Mutations in a minibinder modelled against Mucor NADH:ubiquinone oxidoreductase

The surface in question belongs to NADH:ubiquinone oxidoreductase from Mucor, modelled from a sequence that may represent one domain. It is largely helical, with a few adjoining loops, and mixes aliphatic, aromatic and charged side chains. The binder has 68 residues and three helices. All structures and outcomes described here are computed, and none is measured.

Target sequence: MPSAARNLWFRLIHNKVSSKVNVYKIFKLPDDLCVYCGYRETTIHMLFTCPANWDIWTNYFALLFVPLGPLDMSQVATDVLSLDLSSYCLLDSSFKVSTFEAVTCVITAIWRAKWCDHYDSVGFDNQFVMDRAMANLRRISSLNLLS

Starting binder sequence: NKEERRMLSMIVSMIVEMLIFQIERGILPASPDILESLREISRKLSRGEDPQELYRELLEVIQEIENQ

In silico complex, binder last:
């Protein structure tokens, strides 16, 4: 079983992916609150459950996965963090990616966009995030075809 | 197996990208040597080197960051 991968993933999510909760005291930020909704900015909130993320996840899943009905972002976070992704079936086999690879693309795009907005004040644009996630997805799919 | 290698490769790549971004922006203090080590891991991933070995290299770099 992929215990090394599971261990690293768990450490990433809980200890090494910066959110405001993780860095707030070190960098003397005014608070550890999400600027988009006002809740405490944990890693789970930042990447999954923040209301600002809802359209991104909903539209991304609608493009890639067999229809699931309305998403429960707490359940998506639980499934991703536990690496139990069997309920998420990809629609288009022309994308040569795993469900985990697809989910990682959107997580990374959200994370980067929120920190870029924090430092560069560029705004958190849902369509731009989607476009970056899809670009990375296509790149990974192309690399997987070559392997 | 091949799926496990791809998963580990993806995780290592994501952590390395996030650490580099944080160091470059000054969010995470780290020496230039640490930043170069992360960049080297990224280059090795792009060349298709063994993600199990790169995982171990990454853990060593993370330990160096934590020891600062």

The starting design has no reliably predicted position on the target. Each step mutates the best design so far and is compared with it.

Step 1 changes binder glutamate 4 to glutamine and tyrosine 55 to arginine: predicted binding holds steady. The mutations remove a negative charge from the first helix and add a positive one to the third. The binder's placement stays uncertain, and neither is kept.

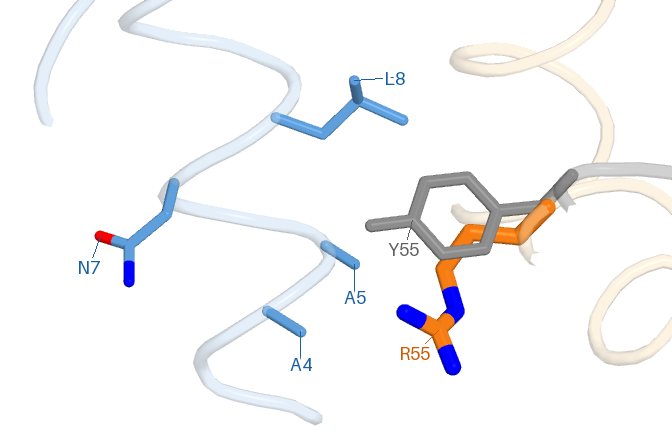
Tyrosine 55 to arginine near target Ala4, Ala5, Asn7 and Leu8, with the old side chain gray, the new one orange and target residues blue. In every panel, a dashed line is a polar contact in that particular model; the description keeps to bonds found in a majority of the models.

In step 2, leucine 28 to isoleucine with isoleucine 62 to valine appears to leave the binder no better or worse at binding. Ile28, in a loop, grazes target Ser18 and Phe27, while Val62, in the third helix, rests against target Lys16. These conservative mutations yield contacts but no predicted advantage, and are dropped.

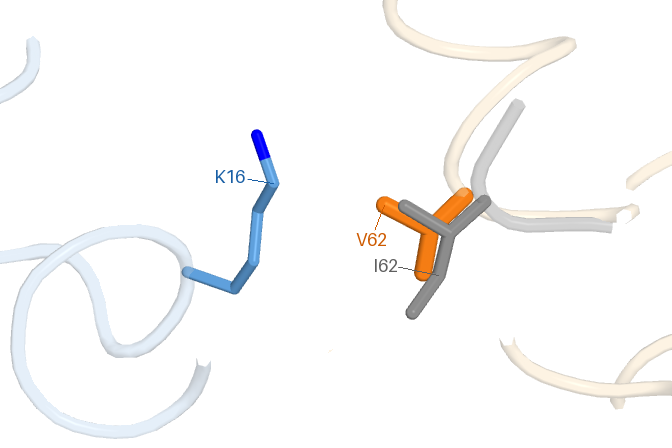
Isoleucine 62 to valine beside target Lys16.

Step 3, methionine 7 to glutamate with phenylalanine 21 to tyrosine, appears to have no effect on modelled binding. Both make the first helix more polar, but the binder still lacks a dependable placement, so the result says little about either position.

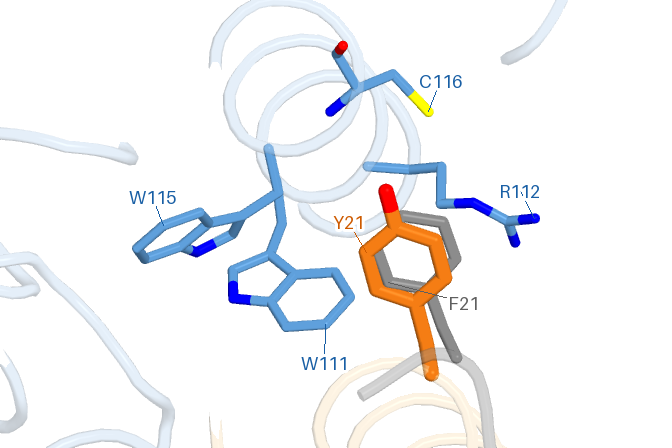
Phenylalanine 21 to tyrosine near target Trp111, Arg112, Trp115 and Cys116.

Given lysine 2 to arginine and arginine 6 to lysine in step 4, the model expects essentially unaltered binding. Both preserve positive charge early in the first helix. Arg2 finds no lasting partner, and Lys6 only brushes target Glu101 and Asn144. The starting design stays.

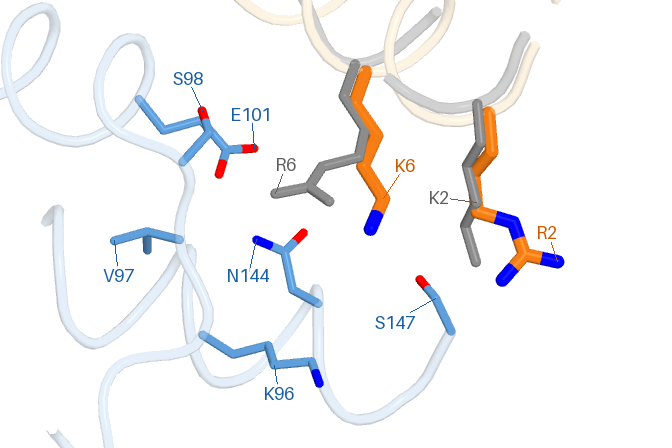
Arginine 6 to lysine and lysine 2 to arginine, with target Lys96, Val97, Ser98, Glu101 and Asn144.

Step 5 assesses isoleucine 27 to serine, and predicted binding is on par with the best design so far. A small hydroxyl-bearing side chain replaces a hydrophobic one in the loop after the first helix, without settling where the binder sits.

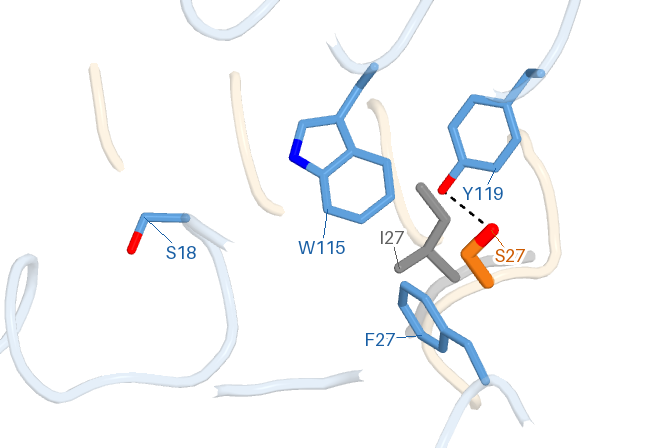
Isoleucine 27 to serine near target Ser18, Phe27, Trp115 and Tyr119.

Step 6 changes leucine 59 to isoleucine and isoleucine 62 to alanine: computed binding stays about level. Neither new third-helix residue keeps in contact with the target, which may explain the small effect. Neither is retained.

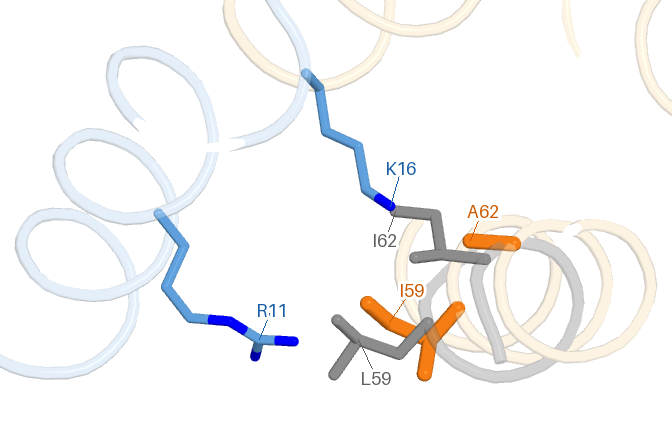
Isoleucine 62 to alanine and leucine 59 to isoleucine, with target Arg11 and Lys16.

In step 7, leucine 8 to lysine with methionine 18 to arginine leaves the binder worse at binding in this model. Two hydrophobic residues of the first helix become positively charged, which could hinder packing within the binder or against the target. Neither design docks convincingly, so contacts cannot confirm this.

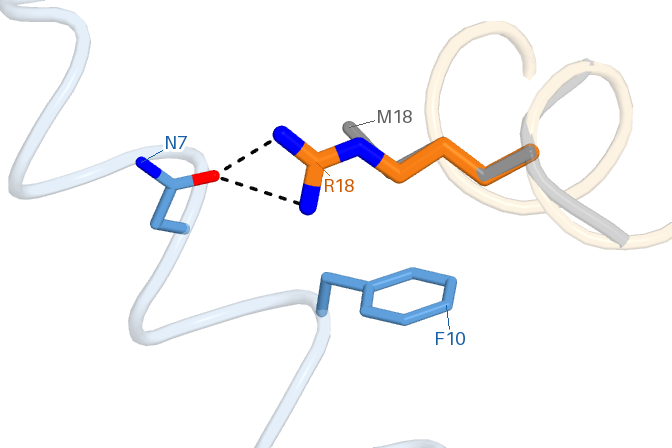
Methionine 18 to arginine near target Asn7 and Phe10, with the old binder laid onto the new pose.

Step 8, isoleucine 11 to glycine, appears to impair predicted binding. Placement is uncertain before and after, but glycine offers no side chain for packing and tends to destabilize helices. Either could account for the loss, and Ile11 stays.

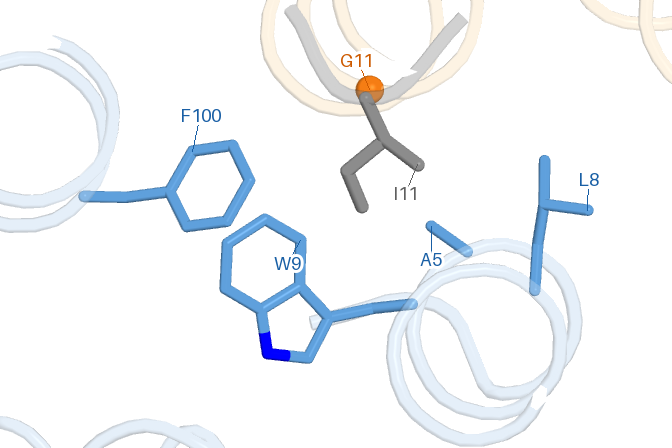
Isoleucine 11 to glycine near target Ala5, Leu8, Trp9 and Phe100.

Given methionine 10 to aspartate and tyrosine 55 to tryptophan in step 9, the model expects diminished binding. Aspartate puts a short, charged, helix-disfavoring residue in the first helix, while tryptophan adds bulk to the third. No reliable contacts show which is responsible.

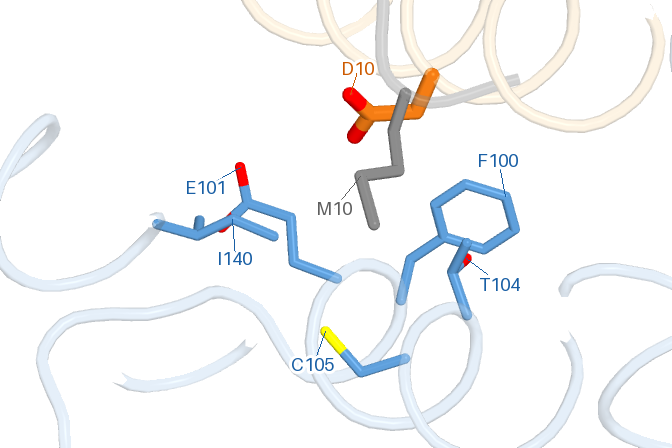
Methionine 10 to aspartate near target Phe100, Glu101, Thr104, Cys105 and Ile140.

Step 10 assesses tyrosine 55 to arginine with glutamate 66 to isoleucine, and predicted binding is weaker than for the best design so far. Arg55 was tolerated in step 1, which casts suspicion on Ile66 or on this third-helix pairing. With the binder still unplaced, the cause remains open, and the starting design stands.

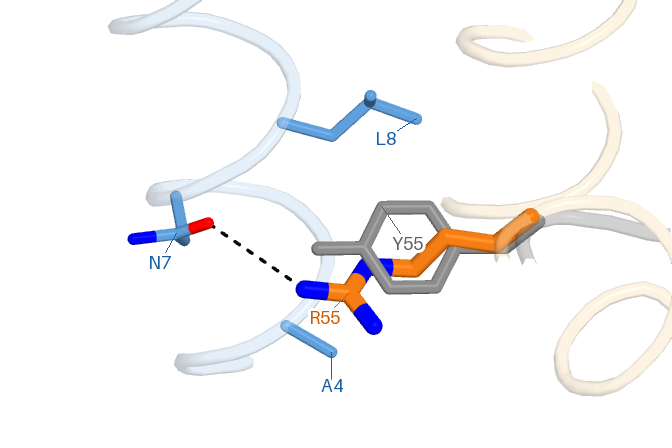
Tyrosine 55 to arginine near target Ala4, Asn7 and Leu8.

Step 11 changes isoleucine 15 to glutamate: predicted binding improves greatly. The binder now takes a defined position, with Glu15 in the first helix forming a salt bridge to target Arg11 and packing against target Leu12. Glutamate plausibly suits this spot because its carbon stem can lie on the leucine while its charged tip reaches a basic neighbor, favoring one orientation of the helix. The mutation is carried forward.

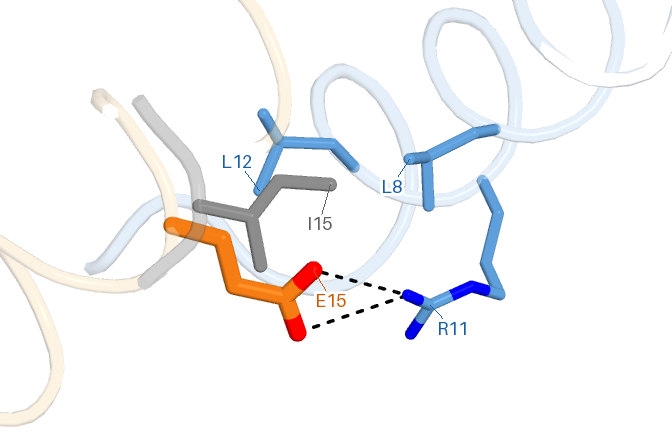
Isoleucine 15 to glutamate beside target Leu8, Arg11 and Leu12.

In step 12, glutamate 17 to aspartate with arginine 47 to asparagine appears to leave modelled binding no better or worse. Glu17, in the first helix, forms salt bridges with target Arg112 and Arg132, whereas the shorter aspartate holds no stable contact. Position 47, in the second helix, skims target Leu143 either way. The contacts do not explain why losing the bridges costs so little, although the retained negative charge may still suit the arginines. Neither mutation is kept.

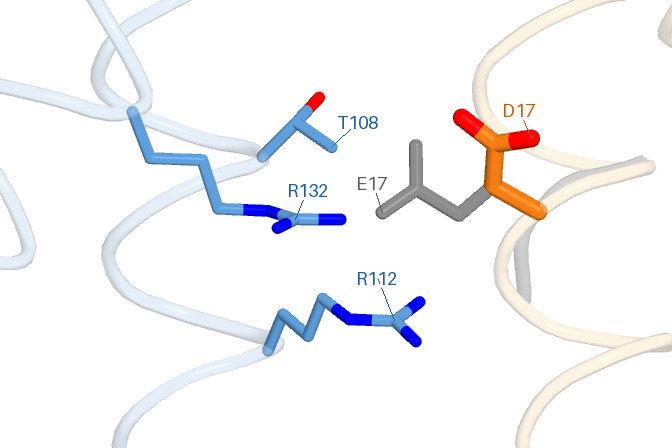
Glutamate 17 to aspartate near target Thr108, Arg112 and Arg132.

Step 13, serine 9 to arginine with glutamine 52 to tyrosine, appears to improve predicted binding. Ser9 has no regular partner, but the much longer Arg9 reaches from the first helix to form a salt bridge with target Glu101, pack on Leu143 and hydrogen bond to Asn144. Position 52, in the third helix, stays clear of the target, making Arg9 the likelier contributor, though it is not tested alone. The gain comes despite loss of the bridge between binder Glu15 and target Arg11. Both mutations are kept.

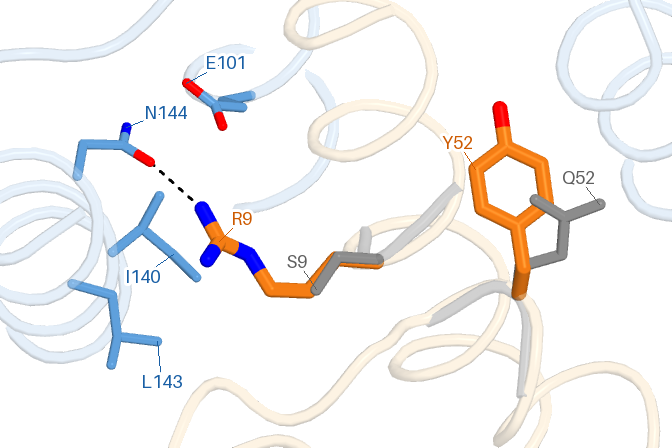
Serine 9 to arginine and glutamine 52 to tyrosine, with target Glu101, Ile140, Leu143 and Asn144.

Given methionine 14 to phenylalanine and isoleucine 27 to glutamate in step 14, the model expects improved binding. Met14, midway along the first helix, packs on target Leu12 and Ile107. Phe14 keeps both and adds Val17, Thr108 and Trp111, suggesting that the ring fills this mostly hydrophobic pocket more completely. In the loop, Glu27 preserves the isoleucine's packing on target Phe27 and Tyr119 and adds a hydrogen bond to that tyrosine. Binder Phe21 also gains contact with target Arg112. Either mutation could contribute, and both are carried forward.

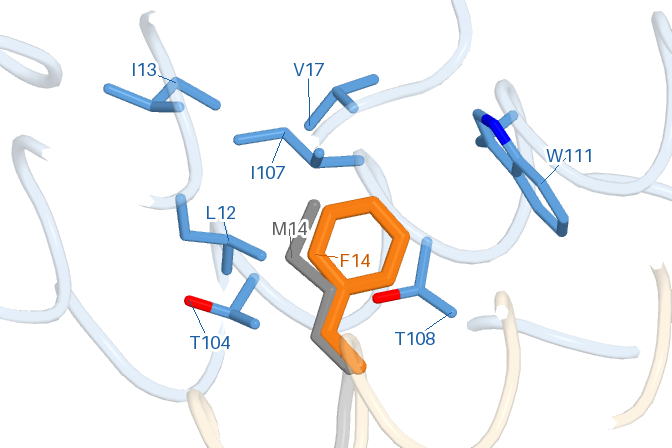
Methionine 14 to phenylalanine among target Leu12, Val17, Ile107, Thr108 and Trp111.

Step 15 assesses arginine 25 to lysine, and predicted binding matches that of the best design so far. At the end of the first helix, both residues lie against target Tyr119 and form a salt bridge with Asp120, so either long, positive side chain seems to serve. Arg25 stays.

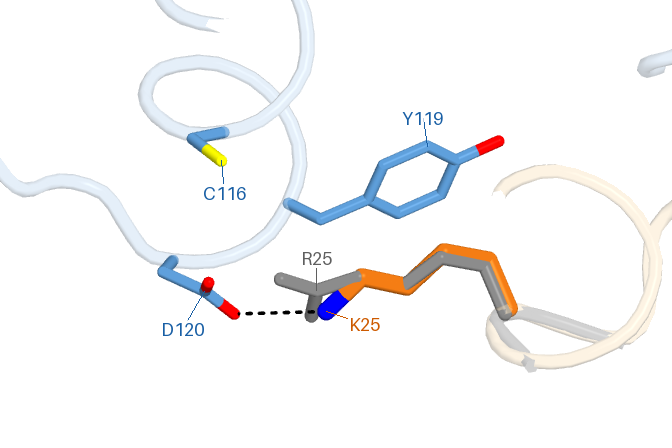
Arginine 25 to lysine beside target Cys116, Tyr119 and Asp120.

Step 16 changes glutamate 17 to isoleucine: predicted binding deteriorates sharply. The bridges to target Arg112 and Arg132 disappear, and the binder can no longer be placed with confidence. Since aspartate was tolerated without those bridges in an earlier design, the likely problem is replacing negative charge with a branched hydrophobic group beside two arginines. Glu17 stays.

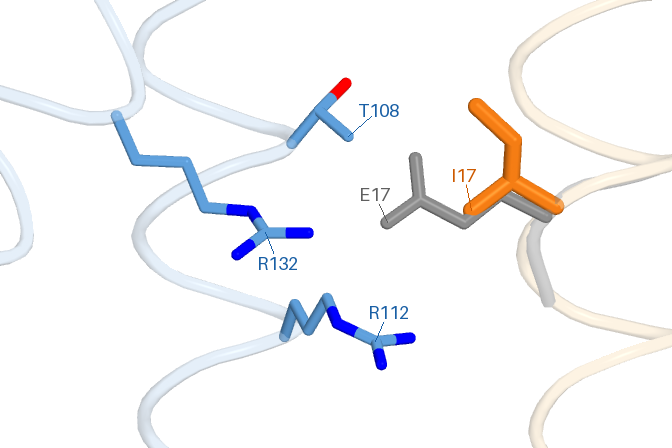
Glutamate 17 to isoleucine near target Thr108, Arg112 and Arg132.

In step 17, glutamate 4 to leucine with phenylalanine 14 to histidine leaves the binder far worse at binding in this model. Position 4 packs on target Ala5 either way. His14 packs on and hydrogen bonds to target Thr108 but loses Leu12, Val17, Ile107 and Trp111, and binder Gln22 loses its packing on target Phe27. The smaller, polar ring is the probable cause, in a pocket that accepts methionine and phenylalanine, though Leu4 cannot be cleared. Both are discarded.

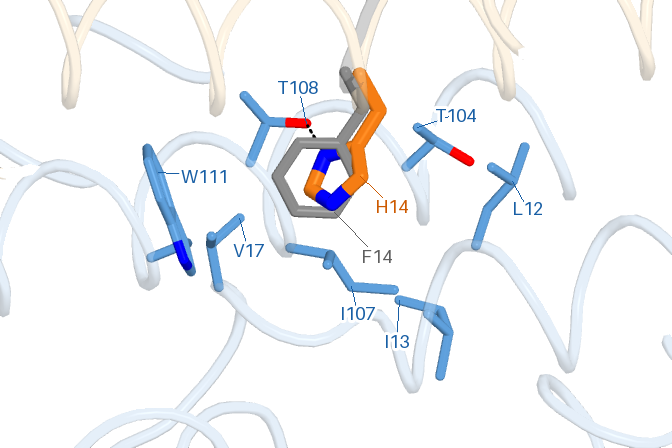
Phenylalanine 14 to histidine among target Leu12, Val17, Ile107, Thr108 and Trp111.

The best design overall comes from step 14 and carries Arg9, Phe14, Glu15, Glu27 and Tyr52. It has a confidently modelled interface and far better predicted binding than the start.

Final binder sequence: NKEERRMLRMIVSFEVEMLIFQIERGELPASPDILESLREISRKLSRGEDPYELYRELLEVIQEIENQ

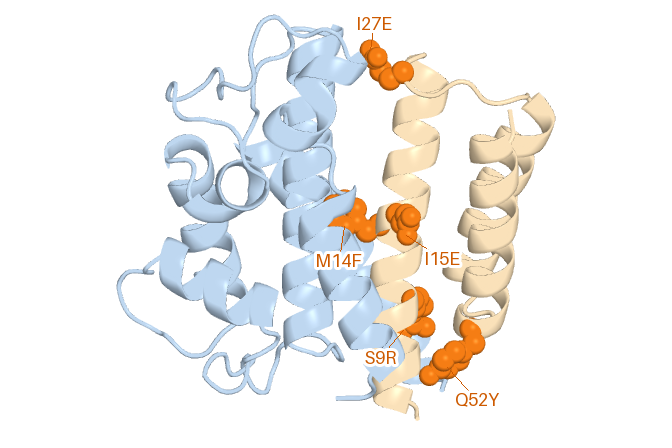
The final complex, with the target pale blue, the binder pale orange and side chains that differ from the start as orange spheres.

The predictions favor a binder that lays its first helix along this surface with a hydrophobic central face. Binder Phe14 occupies the pocket around target Leu12, Ile107 and Trp111. Binder Met7, Met10 and Ile11 gather around target Phe100, with Ile11 also covering Ala5, Leu8 and Trp9, which may explain the cost of glycine there. Binder Met18 meets target Val17 and Trp111, and binder Phe21 spans target Trp111, Arg112, Trp115, Cys116 and Tyr119.

Around that face, the predictions favor long side chains of complementary charge. Binder Glu15, the only mutation to give a large predicted gain alone, pairs with target Lys16 in the final model, so its particular basic partner seems flexible. Binder position 17 suits an acid facing target Arg112 and Arg132. Binder Arg6 and Arg9 pair with target Glu101, arginine or lysine at binder position 25 pairs with target Asp120, and binder Glu27 hydrogen bonds to target Tyr119. The predictions disfavor isoleucine at binder positions 15 and 17 and glycine at 11. Less certainly, because the evidence comes from paired mutations, they also disfavor histidine at 14 and charged residues at 10 and 18.